The site on this target asks a binder to solve two chemical problems at once. Its surface is mostly helical, with a greasy strip of leucine, valine and methionine side chains interrupted by histidines and glycines. Around that strip sit arginines and lysines, so the rim is strongly positive. A binder therefore has to bury apolar surface in the middle while placing suitable charge and polarity at the edges. The target is a bacterial WGR domain-containing protein, and the binder is a nanobody, a single antibody domain that makes contact largely through three loops, CDR1, CDR2 and CDR3. Every structure and every outcome described here is a model's computed prediction, and none has been tested at the bench.

Target sequence: MRMWMVPPETMCRQHLLGEHVELHMFVGTIKKGRGIDGFLEQRILEPFAIEQRHEALVAEMTRRGYNHKSPLYSPALPLKLKQVTVDAKASLTKLLRRCPECSALHSKIEKQ
Starting nanobody sequence: EVQLVESGGGLVQAGGSLRLSCVASGITIEDSALAWYRQPPGNERDWVATIFRDLIFYADSVKGRFTVSRDNAKNTLYLQMNSLEPEDTATYYCWDIFNEIWGQGTLVTVSS

Computed backbone of the complex, before any changes:
């Protein structure tokens, strides 16, 4: 369970739809006031980016024809969390190493 | 109104198997994003598995031992648990991710 923060066009169907669902799981976890410190420490959750990331994922899902209606509204967040970011460059490196489909999409985009 | 009702919990010997059920009403599980969570005694709820359409994800601790499935005709989500270990002892919950609705839970106790 993580936010990748890489360009959604690079992500295969599984990772794209997976991150979309996982954003909703993060919101549910935050609303319960539970267990996000591990995600913050690992730099795999960027709390103040959740809504913007959701919009980016939905835009790419729409472009691909994955029509879903699942609005997301983040709860109020402590301002101290605004400085917590995900390293998108490191995330991209890990994604391309572990996922052949994402690597193929990335290579295709790099040729454009 | 969305409701989720878990059942199938009980006492089982280590190495044994158990199948949990989550009967849904007020939603169509075929179209839903659903998860299994578990709460070991005295601990926080831990993610077990997620299903959304053809996407299924498992926590590393249960991969190869647990299987999620659906019966759309019965509007029921299943968790098949094989090769059970004492560490699997917990109250198991199903969760409707998009509607943010939890079931009441069903207790699984694995004896050594």
């Amino acid at each position: 369970m993580r936010m990748w923060m890489v360009p959604p066009e690079t992500m295969c169907r599984q990772h794209l739809l997976g991150e979309h669902v996982e954003l909703h799981m993060f919101v549910g976890t935050i609303k319960k006031g539970r267990g996000i410190d591990g995600f913050l420490e690992q730099r795999i959750l960027e709390p103040f980016a959740i809504e913007q990331r959701h919009e980016a994922l939905v835009a790419e899902m729409t472009r691909r024809g994955y029509n879903h209606k699942s609005p997301l509204y983040s709860p109020a967040l402590p301002l101290k969390l605004k400085q917590v970011t995900v390293d998108a460059k490191a995330s991209l490196t890990k994604l391309l190493r572990r996922c052949p489909e994402c690597s193929a999409l990335h290579s295709k985009i790099e040729k454009q | 109104e969305v409701q989720l009702v878990e059942s199938g919990g009980g006492l089982v010997q280590a190495g044994g198997s158990l199948r949990l059920s989550c009967v849904a009403s007020g939603i169509t599980i075929e179209d839903s994003a659903l998860a299994w969570y578990r709460q070991p005694p005295g601990n926080e709820r831990d993610w077990v598995a997620t299903i959304f359409r053809d996407l299924i994800f498992y926590a590393d601790s249960v991969k190869g031992r647990f299987t999620v499935s659906r019966d759309n005709a019965k509007n029921t989500l299943y968790l098949q648990m094989n090769s059970l270990e004492p560490e699997d002892t917990a109250t198991y919950y199903c969760w409707d991710i998009f509607n943010e609705i939890w079931g009441q839970g069903t207790l699984v106790t694995v004896s050594s």

Residues are numbered sequentially along each chain, not by an antibody scheme. In the starting model, binder residues A33, F52, I97 and F98 gather around target V21, while binder Y37, W47 and W95 cover target M25. Binder L55 lies on target Q14 and L17, and binder F57 lies on target G18. At the rim, binder D54 and E100 form salt bridges with target R13 and K31, whereas binder R53 sits near R13 with the same charge. This design is the first baseline; each step below is compared with the baseline of the moment.

The first step is the substitution L55F, in CDR2. It is predicted to be severely damaging, and L55 stays. In the baseline, L55 rests against target Q14 and L17; with F55 the model no longer finds a placement it trusts, so no new contacts can be read. Phenylalanine is apolar too, so its greater bulk is the likelier problem.

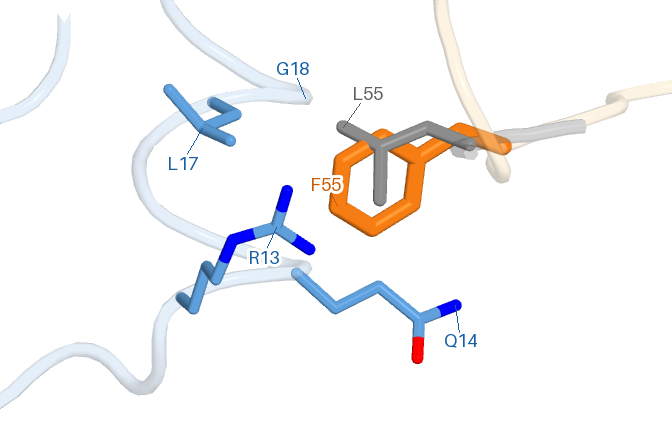
L55F beside target residues R13, Q14, L17 and G18, with the old side chain in gray, the new one in orange and the target in blue. Only one of the repeated predictions is pictured each time, with dashes for its possible hydrogen bonds; a bond that most other predictions lack is treated as absent in the text.

The next step tests L55K at the same CDR2 position. The calculation disfavors it strongly, and the baseline is unchanged. Again the contacts of L55 with target Q14 and L17 give way to a complex without a reliable placement. Lysine brings a positive charge to an apolar contact close to target R13, which plausibly explains the loss.

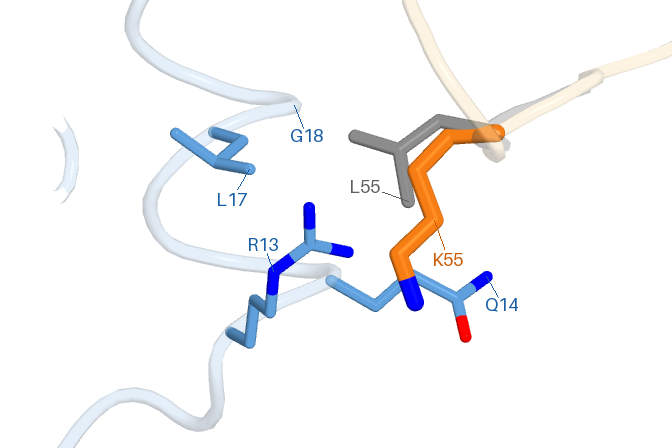
L55K, laid onto the pose of the earlier design, near target residues R13, Q14, L17 and G18.

F52Y follows, also in CDR2. The predicted effect is positive, and Y52 enters the baseline. F52 touches only target V21; Y52 keeps that contact, reaches target L17 and adds a hydrogen bond to target H20, while neighboring R53 also comes to lie on L17. Tyrosine keeps the aromatic ring and adds a hydroxyl, a combination that appears to suit a spot where greasy and polar target residues meet.

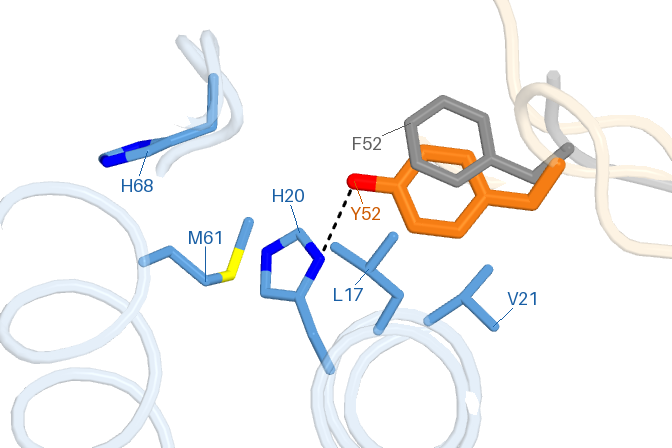
F52Y among target residues L17, H20, V21, M61 and H68.

The substitution E100D shortens an acidic side chain in CDR3. It is predicted to be advantageous, and D100 is carried forward. The contacts do not explain why: E100 makes a salt bridge with target K31, whereas D100 only grazes target G28, K31 and K32. What survives is a negative charge near two lysines, perhaps enough at this edge without the longer reach.

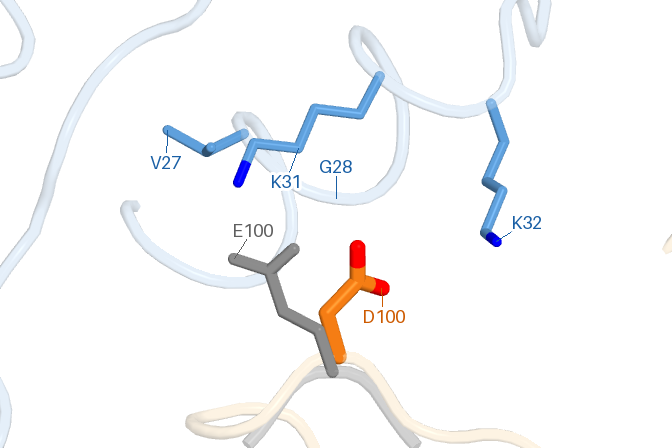
E100D near target residues V27, G28, K31 and K32.

Three substitutions are then made together: A33I in CDR1, and Y52W and R53N in CDR2. The set is expected to reduce affinity greatly, and it is not adopted. In the baseline A33 lightly touches target V21, Y52 covers L17, H20 and V21 and hydrogen-bonds to H20, and the R53 side chain reaches the backbone of target N67. None of these contacts can be followed into the variant, whose placement is unreliable. The changes swap a small residue for a larger one, remove the tyrosine hydroxyl and remove a charge, and this step cannot apportion the blame.

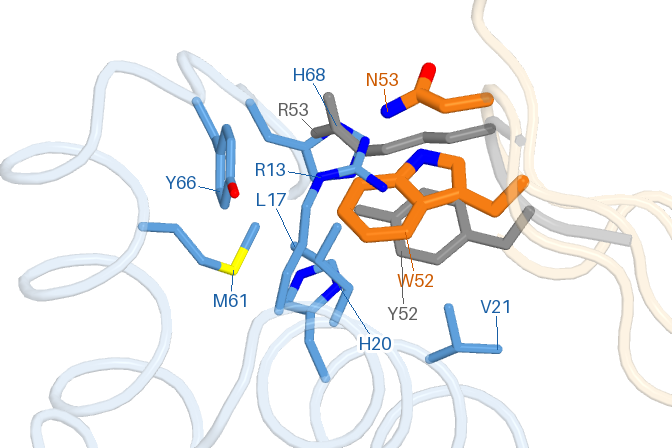
Y52W and R53N near target residues R13, L17, H20, V21, M61, Y66 and H68.

Another triple substitution combines E30R in CDR1 with R53E and I56T in CDR2. The calculation favors it, and all three changes join the baseline. R53 contacts target L17 and the backbone of N67; E53 instead forms a salt bridge with target R13. Residue 30 has no lasting target contact before or after, and T56 only brushes target Q14. Replacing like charge with opposite charge beside R13 is the clearest chemical gain, but the three changes arrive together, so the credit remains shared.

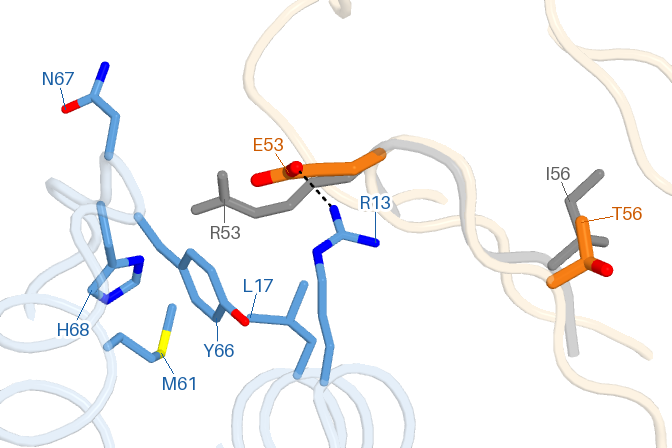
R53E and I56T near target residues R13, L17, M61, Y66, N67 and H68.

I97M changes an apolar residue in CDR3. It is predicted to be highly damaging, and I97 remains. I97 lies against target V21, H24 and M25; M97 keeps H24 and M25 but loses V21. The disturbance spreads, since binder A33 and T50 also lose V21 and binder Y37 loses M25. Methionine is as greasy as isoleucine but longer and unbranched, so shape, rather than polarity, seems to matter here.

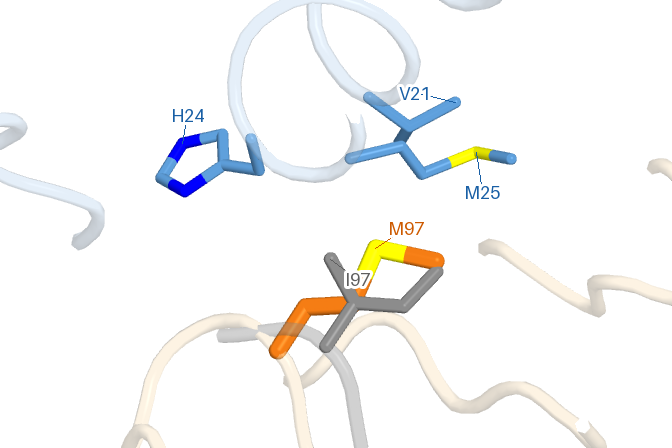
I97M near target residues V21, H24 and M25.

The next set joins T50I and Y52R in CDR2 with I97V in CDR3. Its predicted effect is strongly negative, and the baseline stands. I50 moves from target V21 to M25, and R52 retains L17 and H20, including a hydrogen bond to H20, but gives up V21. V97 touches the same three target residues as I97. One possible factor is the positive charge that R52 brings to a partly apolar contact, though the changes are not separated and no single one can be held responsible.

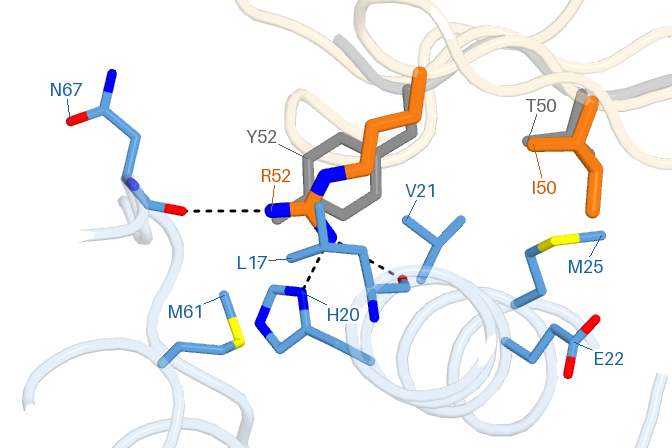
Y52R and T50I near target residues L17, H20, V21, E22, M25, M61 and N67.

F57Y adds a hydroxyl to an aromatic residue in CDR2. It is predicted to be tolerated, with no real change in rank, and F57 is kept. F57 lies against target Q14 and G18; Y57 does the same, and its side chain also hydrogen-bonds to their backbone. The extra polar contact yields no predicted benefit, possibly because the cost of stripping water from the hydroxyl offsets it.

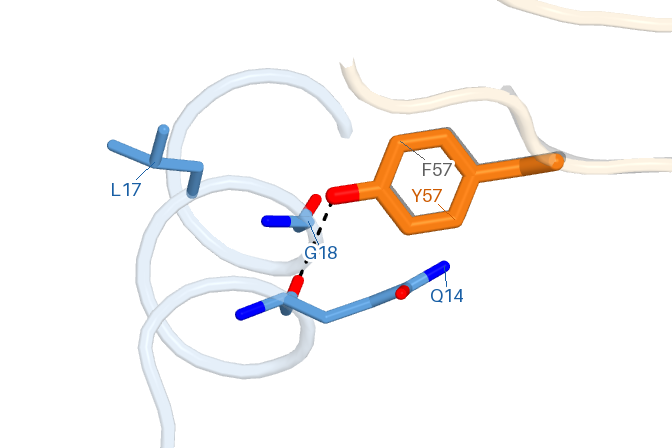
F57Y near target residues Q14, L17 and G18.

F57R places a positive charge at that same position. The calculation again sees essentially no difference, and the baseline does not move. R57 leaves target Q14 and G18 and forms a salt bridge with target E22, while binder D54 gains a hydrogen bond to Q14. An attraction between opposite charges may compensate for the lost aromatic contact.

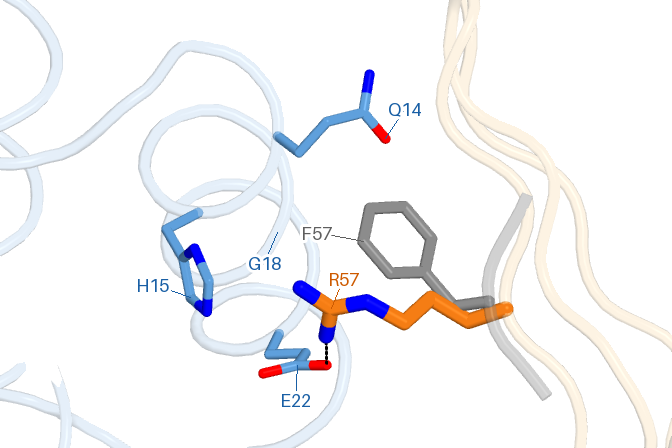
F57R near target residues Q14, H15, G18 and E22.

F98V trims a large aromatic side chain in CDR3. It is expected to reduce affinity, and F98 stays in place. F98 spans target H20, V21, H24 and S70, but V98 reaches only S70. Elsewhere, binder A33 loses V21 and E53 loses its salt bridge with R13, although W47 picks up target M1. Valine is apolar but probably too small to cover this stretch of surface.

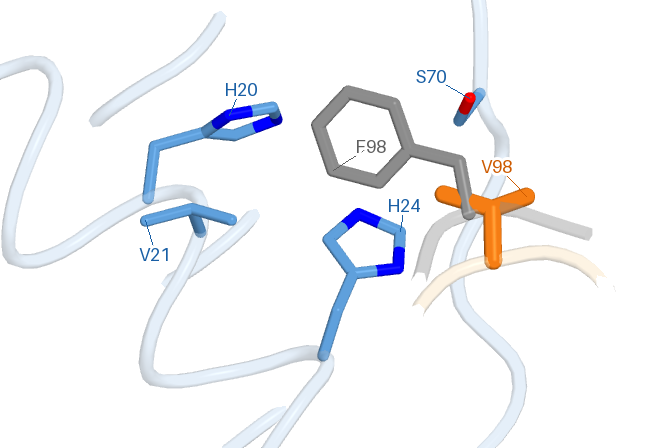
F98V near target residues H20, V21, H24 and S70.

A33I now appears by itself, enlarging a small CDR1 residue. It is predicted to be severely damaging, so A33 is retained. On paper the direct contacts improve, because I33 touches target H24 as well as V21. Its neighbors fare less well: Y52 loses its contact and hydrogen bond with H20, and T50 shifts from V21 to M25. The added bulk probably crowds a tight part of the interface. This substitution alone is enough to spoil the prediction, which bears on the earlier triple that contained it.

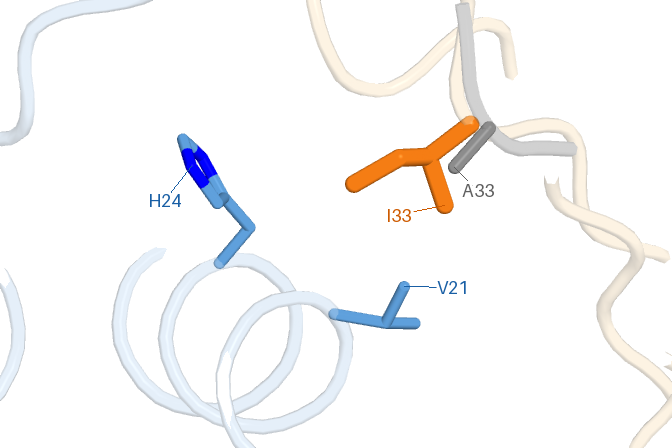
A33I near target residues V21 and H24.

F98E returns to CDR3 with an acidic side chain. The calculation disfavors it heavily, and the baseline holds. E98 hydrogen-bonds to target S70 but abandons H20, V21 and H24, while A33 loses V21 and Y52 loses its packing against H20. A charged group is a poor substitute for an aromatic ring over a partly greasy surface, and one hydrogen bond evidently does not make up the difference in the model.

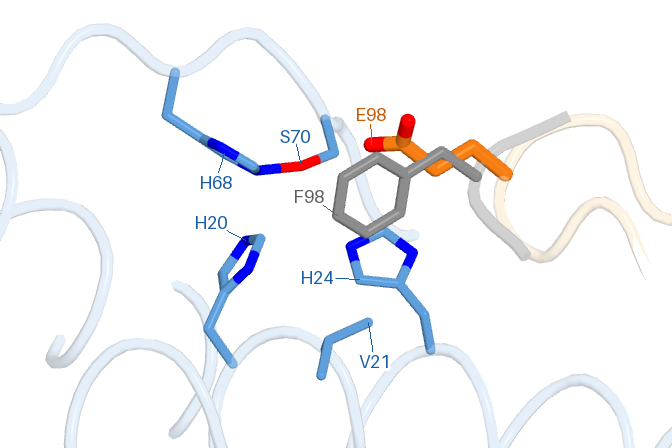
F98E near target residues H20, V21, H24, H68 and S70.

F98P puts a compact, rigid residue at the same CDR3 position. The predicted effect is negative, and F98 remains in the baseline. P98 just grazes target S70, and the contacts with H20, V21 and H24 vanish; nearby, A33 and I97 both lose V21. As with valine, the side chain is apolar but seems too small to replace the phenylalanine ring.

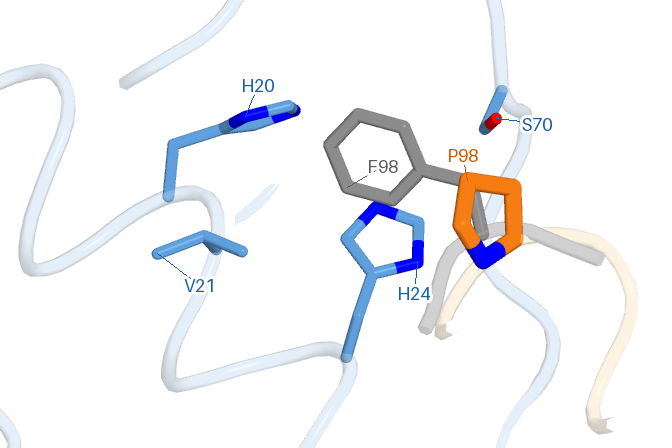
F98P near target residues H20, V21, H24 and S70.

Three CDR3 substitutions come next as a group: W95Y, I97A and F98Y. Together they are predicted to be very damaging, and none is adopted. Y95 keeps target M25 but loses G28, A97 only skims H24 and M25, and Y98 holds H20, H24 and S70 without V21. D100 gains a salt bridge with K31, yet the set still falls far behind. A general loss of apolar bulk is a reasonable suspect, but the individual contributions cannot be separated.

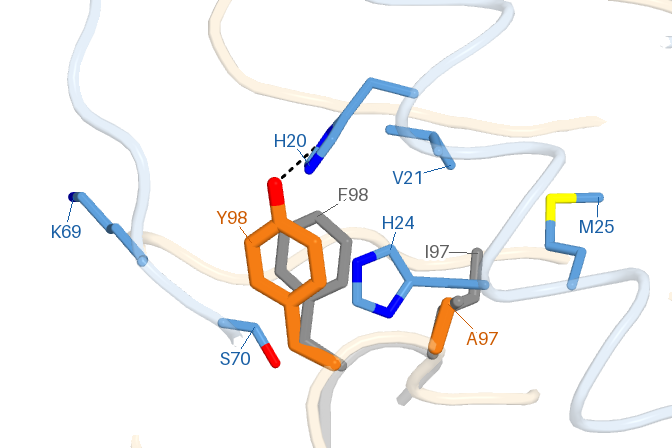
F98Y and I97A near target residues H20, V21, H24, M25, K69 and S70.

D100Y exchanges the short acid in CDR3 for a large aromatic residue. It is predicted to be damaging, and D100 stays. The contacts alone suggest otherwise: D100 barely meets target K31, whereas Y100 hydrogen-bonds to H24 and lies against V27 and G28, and binder D31 gains a salt bridge with K69. The loss of negative charge beside the lysines may count against it, but the visible contacts do not settle the matter.

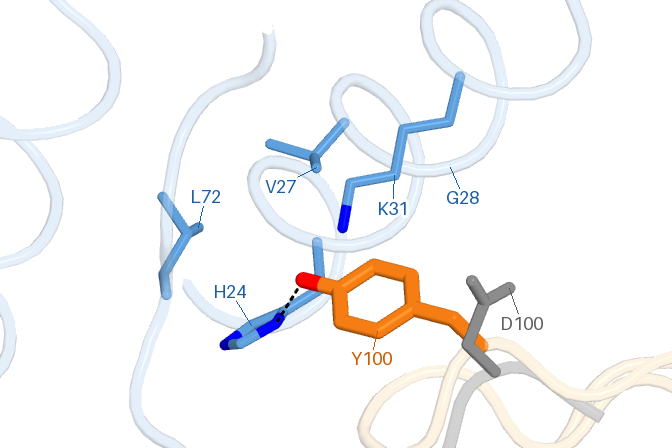
D100Y near target residues H24, V27, G28, K31 and L72.

The overall best design is therefore the baseline set by the triple E30R, R53E and I56T, on top of F52Y and E100D. It ranks far better than the starting nanobody, and its interface is modelled with confidence.

Best nanobody sequence: EVQLVESGGGLVQAGGSLRLSCVASGITIRDSALAWYRQPPGNERDWVATIYEDLTFYADSVKGRFTVSRDNAKNTLYLQMNSLEPEDTATYYCWDIFNDIWGQGTLVTVSS

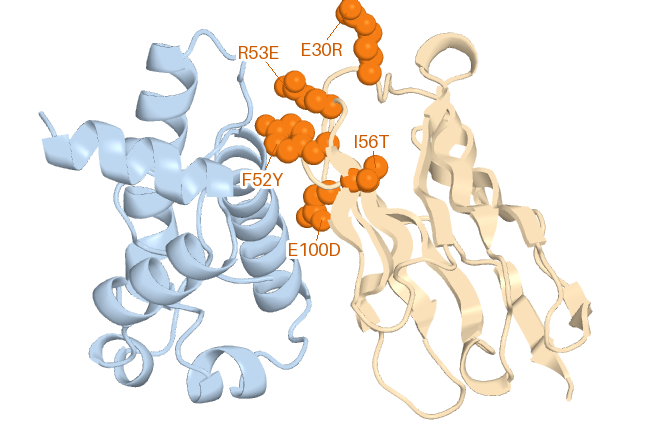
The whole complex, with the target in pale blue, the nanobody in pale orange and the side chains that differ from the start as orange spheres.

For this target, the predictions favor an apolar core of closely matched shape. L55 faces target Q14 and L17, and both a larger aromatic and a lysine are strongly disfavored there. I97 serves V21, H24 and M25; methionine alone is very damaging, while valine and alanine were seen only within failing groups. Position 98 wants phenylalanine's broad ring: valine, proline and glutamate all do worse, and tyrosine was not tested alone. Position 33 should stay small, since isoleucine is harmful even with an added contact.

Around that core, the predictions favor tyrosine over phenylalanine at position 52, where it meets both the greasy residues and H20. Acidic residues suit the positive rim. D54 and E53 both pair with R13, although the benefit of E53 is not separated from its two companion changes. At position 100, a short aspartate outranks both glutamate and tyrosine, for reasons the contacts leave open. Position 57 is permissive and offers little predicted gain. What the predictions advise against is extra bulk at 33 or 55, a lost aromatic ring at 98, and the assumption that one more contact means a better binder.